# Design review: an antibody Fv against a chytrid EF-hand protein

The site on this EF-hand domain-containing protein from Chytridiomycetes posed a problem of mixed chemistry. Lysines, acidic side chains, hydrophobic residues and exposed loop backbone all had to be accommodated by one antibody surface. All structures and binding effects described here were computed, and none was measured.

Target sequence: MTIDKAKLLSSYAVFDSHPNGMLSLAEIDKALIHIAPDVAKDKPAIMRAYKASDKHGRQGAKKADGFISKDEFEGFVENLVKYDKIYKMFQGMDKDGDKRVNFTEFEAGRKKLGLTDGNARADFDEIDKNGGGFILFDEFCAYLTQF

Starting design: VH: EVQLQQSGAELVKPGASVKLSCTASGFKRKGLSMHWVKQRPEQGLEWIGRIDPYNGDTKYDPKFQGKATITADTSSNTAYLQLSSLTSEDTAVYYCARFRPIFYWGQGTTLTVSS VL: DIVLTQSQKFMSTSVGDRVSVTCKASQNVEFLLAWYQQKPGQSPKALIYSAILRASGVPDRFTGSGSGTDFTLTISNVQSEDLAEYFCQQTDSDPFTFGGGTKLEIK

Predicted structure:
């Protein structure tokens, strides 16, 4: 199911329900349940988009402050659309639903994404630094976005 | 820095053969295939084929079977494209590329086939 | 062979505009669609891989979208240096194939 980016962008007022120009993760979760319930269930994608888009700081140097400002909202929506698509791909590979991907699943998903060159075992082992035999969503995202 | 350095421009006569080269440097992963692409202004981009440099396996677009031969020398990180029985239809720019999962392109080699 | 159709061969726009280049595949290629930029006299440069992911060093004004058969490259806030030809490529099936290209003119 595909996210409607334009619908999300036009729905800012639903997100900022206490209209202070600052969105918490809780406000984002509540708004998405109403606006785009299929996306609302994809918590790892929401979390990654939230963290990638939180650019305001509490110190003189710009650091994240745990909120999405009004001027960061379009960037958040773009990241949400991107990471939700990646998460749905990850879920498709994760046949048993345990939120992690073993080597066999990784090799199959890698081919579907066009990542057929190189050595799948070497790529998997580089991502799976602790040798646990599984890849998590955030590790999968880091792998997919390095090119 | 990742680079693909291709051999220089060639001017050859119809009926001859030519061998173009492409040397890779700066790639962290070994064993990546090398691809070749033909570009003519009115016909656009055409994929010729690829080679796995460690086992020598090749794959070609059927249009280039018998015309193109792709080889590699892993000790020098170099791939080659040989084109045989040249005609004016072989006049083009030829690119090598590494796939990761998008092409990193060489600078291109201009081949002109003229009597 | 999978045919990629870029229905507009030429497009003209102005600095600061938003422009969309389309690519239609003759069969489902899922996300195995790339976009390249080729400036006059240069080799193609990677822009978008896996339909939606920006290659390293590509400005975030370049955005890829779509899956299956219908794909779009969007350039927001067009800059004068975006004068180029834009090609899509599928890597779902051998032989890899390219779209016919869209030449973008900047006024």

Binder residues carry a VH or VL prefix, numbered sequentially along each chain, and unprefixed residues belong to the target. At the start, VH Arg29 formed salt bridges with Asp123 and Glu126, VH Ser33 hydrogen-bonded to Asp117, and VL Tyr49 lay against Leu144 and Phe147. Each round was built on, and compared with, the current lead.

Round 1. VH F99L with VL R54S was predicted to be deleterious. VH Phe99 had rested against Asp117, and VL Arg54 had sat near the similarly charged Lys82. The variant gave no reliable binding geometry, so its contacts could not explain the result or separate the mutations. The starting design remained the current lead.

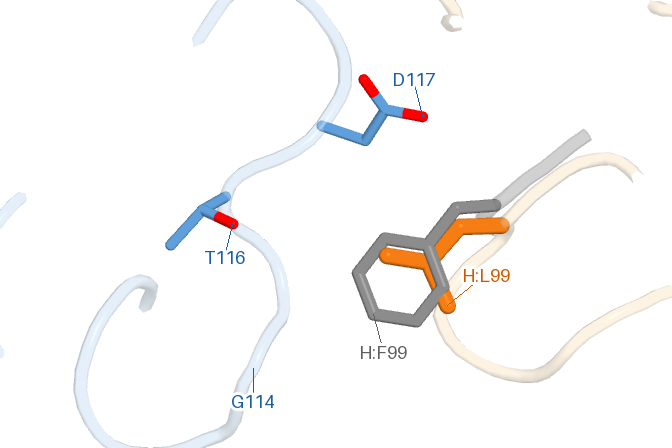
VH F99L near Gly114, Thr116 and Asp117, with the old side chain gray, the new one orange and target residues blue. These views use one predicted model apiece and draw its polar contacts as dashes; the text goes by what most predictions agree on, which may be fewer bonds.

Round 2. VH G31D was predicted to be beneficial and became the current lead. Glycine in this CDR-H1 position had only grazed Gly118, whereas aspartate settled against it and hydrogen-bonded to the Asn119 backbone. VH Arg100 also gained a salt bridge with Glu126 and a hydrogen bond to Tyr143. Anchoring the target loop probably outweighed the contacts lost at Leu113 and Leu115.

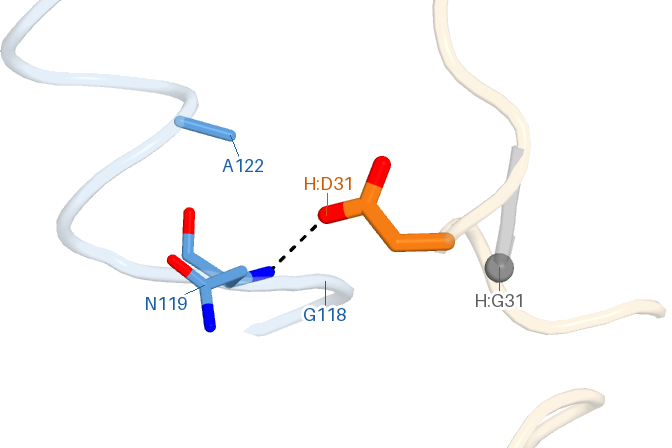
VH G31D beside Gly118, Asn119 and Ala122.

Round 3. VL D92N, in CDR-L3, was predicted to be neutral and was not kept. Aspartate had brushed Lys111, and the new residue reached it through a backbone hydrogen bond. With no salt bridge to lose, the charge apparently mattered little.

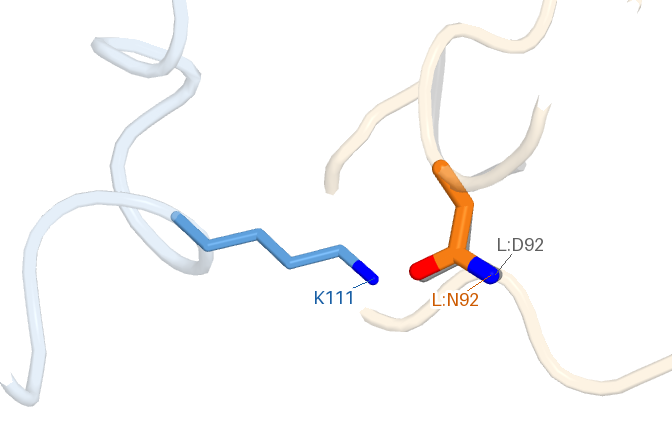
VL D92N beside Lys111.

Round 4. For VH D31N the prediction was deleterious, and aspartate stayed. Asparagine lost the hydrogen bond to the Asn119 backbone and only skimmed that residue and Gly118. The side chains are similar in size, which suggested that the loop preferred the carboxylate, a stronger hydrogen-bond acceptor than an amide.

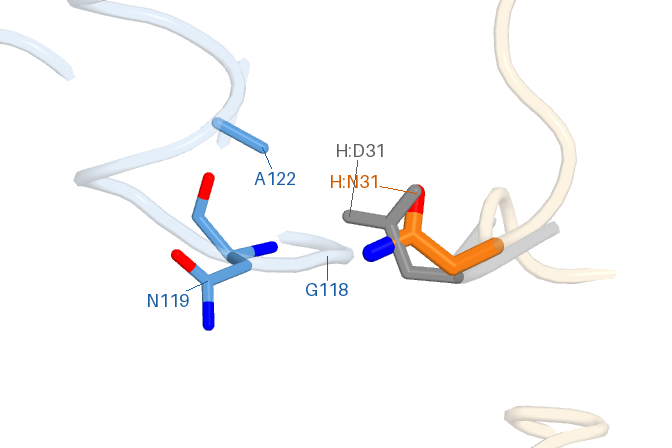
VH D31N beside Gly118, Asn119 and Ala122.

Round 5. Together, VH F99L and VL A55M were predicted to be deleterious and were dropped. Leucine kept the contact with Asp117, and methionine in CDR-L2 pressed on Phe147, which alanine had scarcely reached. However, VH Arg29 and VH Arg100 both lost their salt bridges with Glu126, perhaps because the altered packing shifted the Fv.

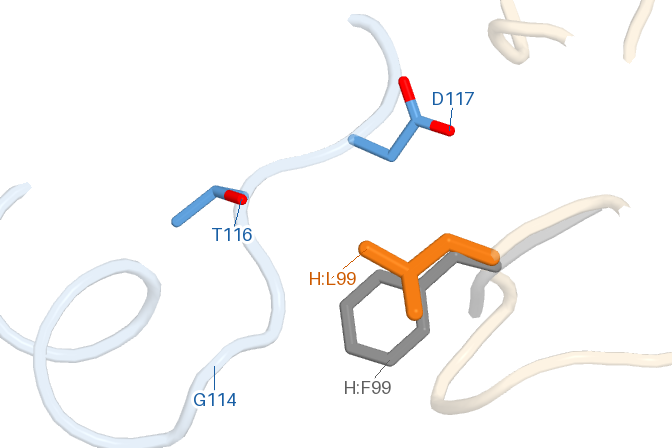
VH F99L near Gly114, Thr116 and Asp117.

Round 6. Alone, VH F99L was predicted to be neutral, leaving the current lead unchanged. Leucine made only glancing contact with Thr116 and Asp117, so the aromatic ring in CDR-H3 seemed dispensable. The loss in round 5 therefore probably came from VL A55M or from the combination.

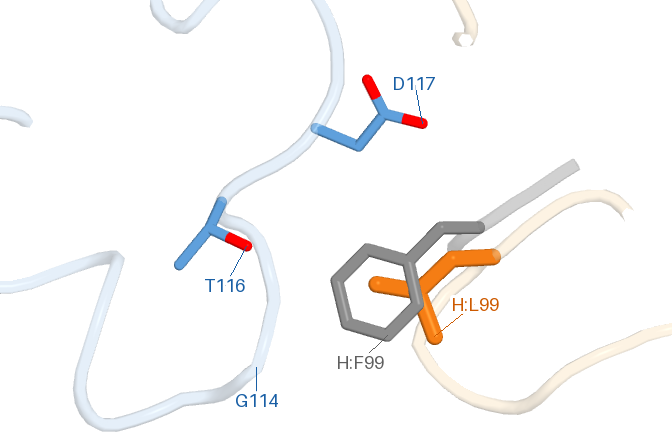
VH F99L with Gly114, Thr116 and Asp117.

Round 7. VH P101I was predicted to be beneficial and was carried forward. Proline in CDR-H3 had lain against Gly114 and Phe147, while isoleucine contacted Leu115 and Phe147. Its branched side chain probably filled this hydrophobic patch better than the compact ring. VL Leu32 also gained contact with Leu113.

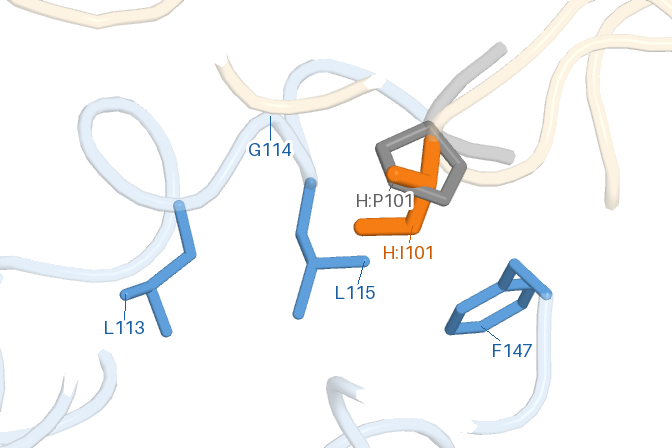
VH P101I among Leu113, Gly114, Leu115 and Phe147.

Round 8. The neighboring mutation VH I102V was predicted to be neutral and was not adopted. Isoleucine had made no persistent target contact, and valine just brushed Phe147, so one carbon fewer apparently cost little.

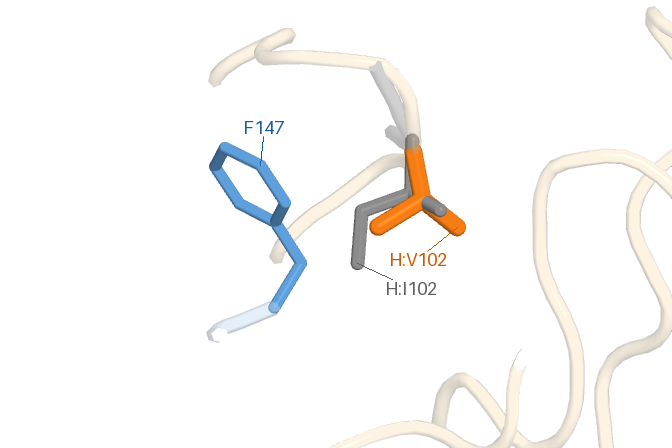
VH I102V near Phe147.

Round 9. A neutral effect was predicted for VL S56R, and serine was retained. This CDR-L2 serine had hydrogen-bonded to the backbone of Gln146 and Phe147. Arginine preserved the bond to Gln146 and the main-chain bond with Phe147, suggesting that the interaction depended little on side-chain identity.

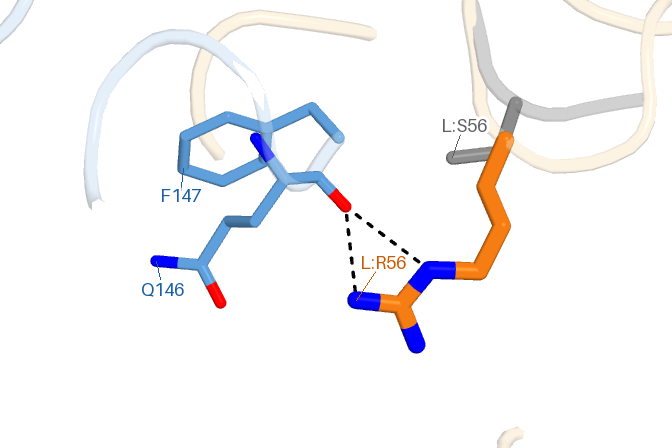
VL S56R beside Gln146 and Phe147.

Round 10. VH R29E with VL S50A was predicted to be deleterious and was discarded. Glutamate gave up the arginine's salt bridges with Asp123 and Glu126 and placed a negative charge near Glu126. VL Ser50 had lacked a stable contact, and alanine only grazed Met89. Charge reversal was the likelier cause, although neither mutation was tested alone.

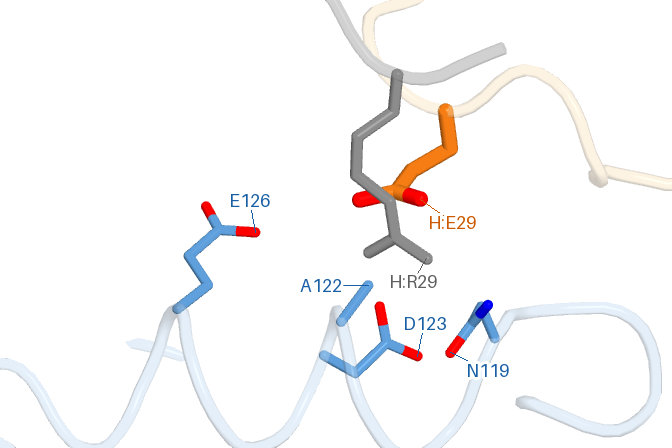
VH R29E near Asn119, Ala122, Asp123 and Glu126.

Round 11. VL S56P was predicted to be deleterious, so the current lead stood. Proline rested against Gln146 and Phe147 but lost the hydrogen bonds to them, and new bonds from VL Tyr49 did not compensate. Unlike serine and arginine, proline has no backbone NH to donate, which plausibly explained the difference.

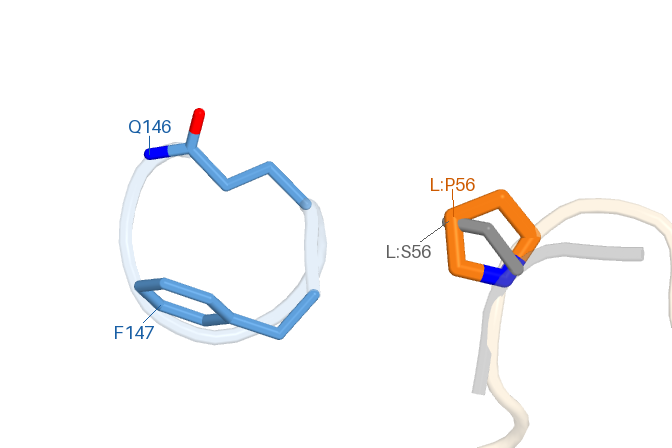
VL S56P beside Gln146 and Phe147.

Round 12. The pair VH D31L and VH R100N was predicted to be strongly deleterious, and neither was kept. Leucine lost the aspartate's bond to the Asn119 backbone and found no lasting contact. Asparagine still reached Tyr143 and Phe147 but lost the arginine's salt bridges with Asp123 and Glu126. Both losses probably mattered, in unknown proportions.

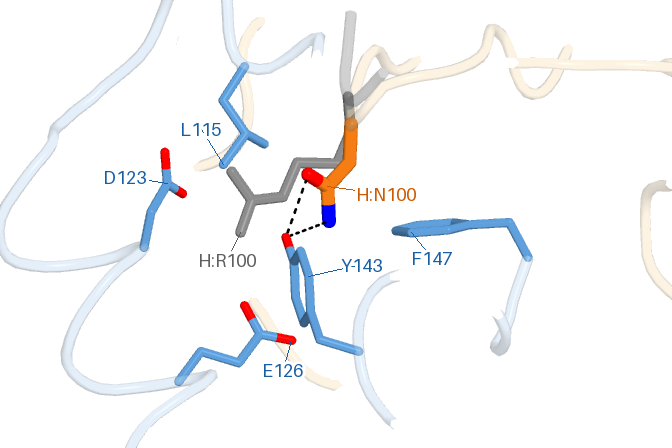
VH R100N among Leu115, Asp123, Glu126, Tyr143 and Phe147.

Round 13. In CDR-H2, VH Y54S was predicted to be neutral, and tyrosine stayed. The ring had leaned on Asn119, while serine made no sustained contact. An aromatic ring against this polar residue seemed to contribute little.

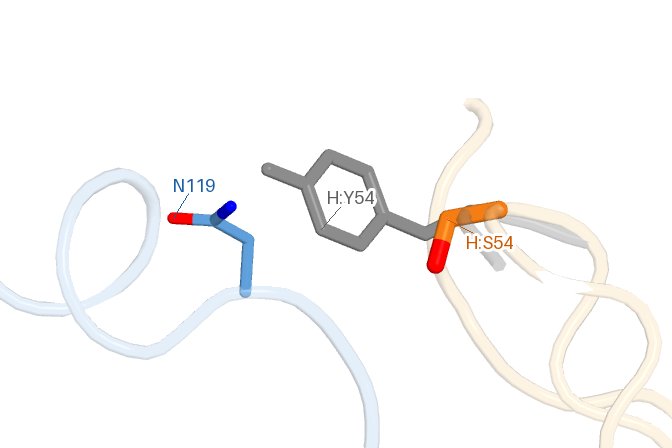
VH Y54S near Asn119.

Round 14. VL I52F with VL F96W was predicted to be beneficial, and both entered the current lead. Isoleucine in CDR-L2 had contacted Lys85, whereas phenylalanine spread across Lys82, Lys85 and Ile86, a helical surface whose lysine stems suit a flat ring. Neither residue at VL position 96 steadily touched the target. The broader packing was thus the likelier source of the gain, though it was not isolated. The gain came despite VH Asp31 losing its bond to the Asn119 backbone.

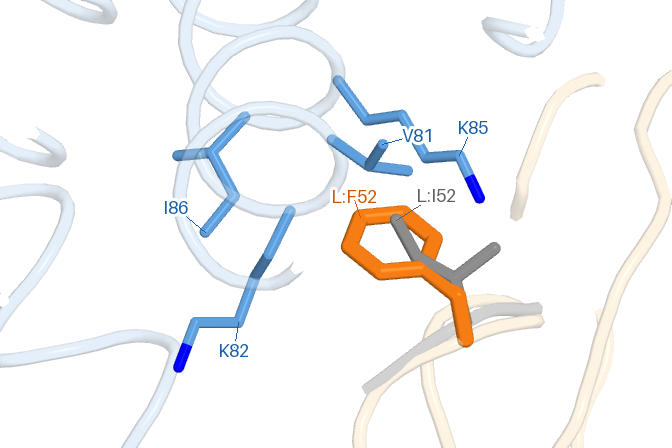
VL I52F beside Val81, Lys82, Lys85 and Ile86.

Round 15. The prediction for VL T91Q was neutral, and it was not carried forward. Threonine in CDR-L3 had no regular target contact, and glutamine only skimmed Gly114, apparently too lightly to matter.

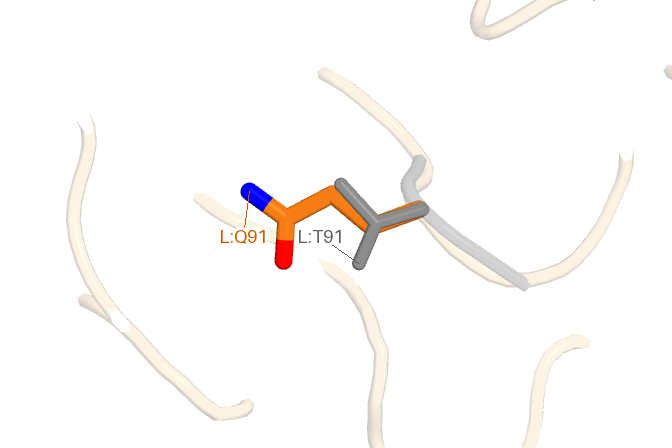
VL T91Q, with no target residue close enough to draw.

Round 16. VH F103G was predicted to be neutral and left the current lead in place. Neither residue at this CDR-H3 position engaged the target steadily. Around Gly118 and Asn119, CDR-H1 gained contacts while CDR-H2 lost some, an exchange that seemed to balance.

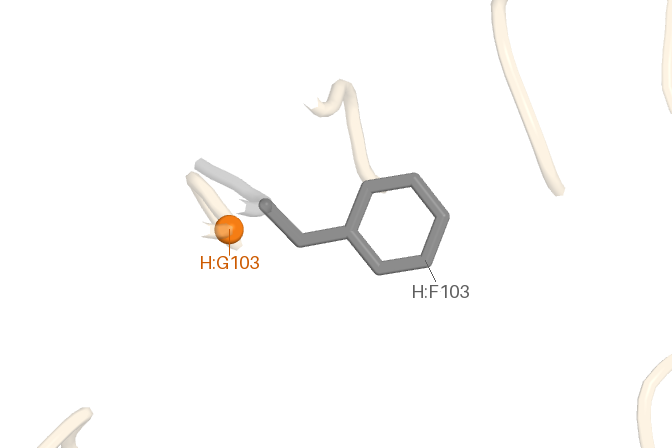
VH F103G, with no target residue close enough to draw.

Round 17. VL E30Y was predicted to be neutral, and glutamate was retained. Tyrosine in CDR-L1 lost the salt bridge with Lys112 and formed no stable replacement. That ion pair may have been too exposed to solvent to contribute much.

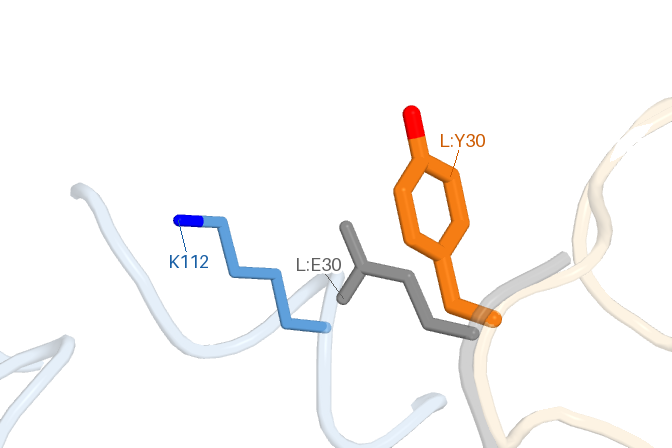
VL E30Y near Lys112.

The best design was the lead from round 14, carrying VH G31D, VH P101I, VL I52F and VL F96W. It was predicted to be far better than the start, with a confidently modelled interface.

Final design: VH: EVQLQQSGAELVKPGASVKLSCTASGFKRKDLSMHWVKQRPEQGLEWIGRIDPYNGDTKYDPKFQGKATITADTSSNTAYLQLSSLTSEDTAVYYCARFRIIFYWGQGTTLTVSS VL: DIVLTQSQKFMSTSVGDRVSVTCKASQNVEFLLAWYQQKPGQSPKALIYSAFLRASGVPDRFTGSGSGTDFTLTISNVQSEDLAEYFCQQTDSDPWTFGGGTKLEIK

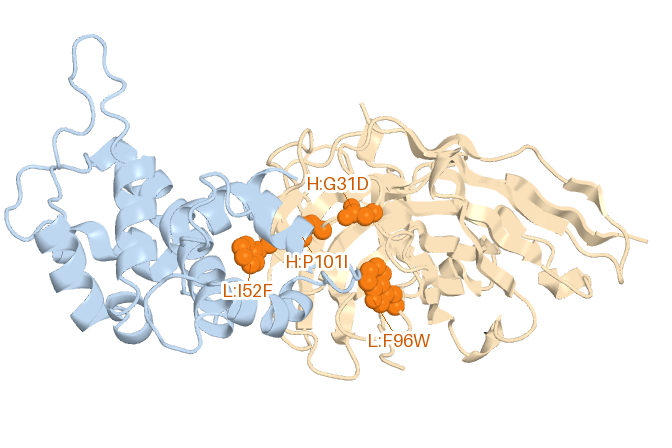
The final complex, with the target pale blue, the binder pale orange and the side chains that differ from the start as orange spheres.

The predictions favored a binder that matched each part of the site separately. Arginines at VH 29 and 100 suited Asp123 and Glu126, although the evidence came from paired mutations. Aspartate was preferred at VH 31, beside Asn119, and isoleucine at VH 101, against Leu115, Tyr143 and Phe147. An aromatic ring at VL 52 appeared to suit Lys82, Lys85 and Ile86, while VL 56 seemed to need a free backbone NH for Phe147. VH Ser33 and VL Phe31, Leu32, Tyr49 and Leu53 also supported the interface but were never varied.

The substitutions tried at VH 54, 99, 102 and 103 and at VL 30, 91 and 92 made little predicted difference on their own. The predictions argued against asparagine at VH 31, proline at VL 56, probably methionine at VL 55, and changes that removed positive charge facing Asp123 and Glu126.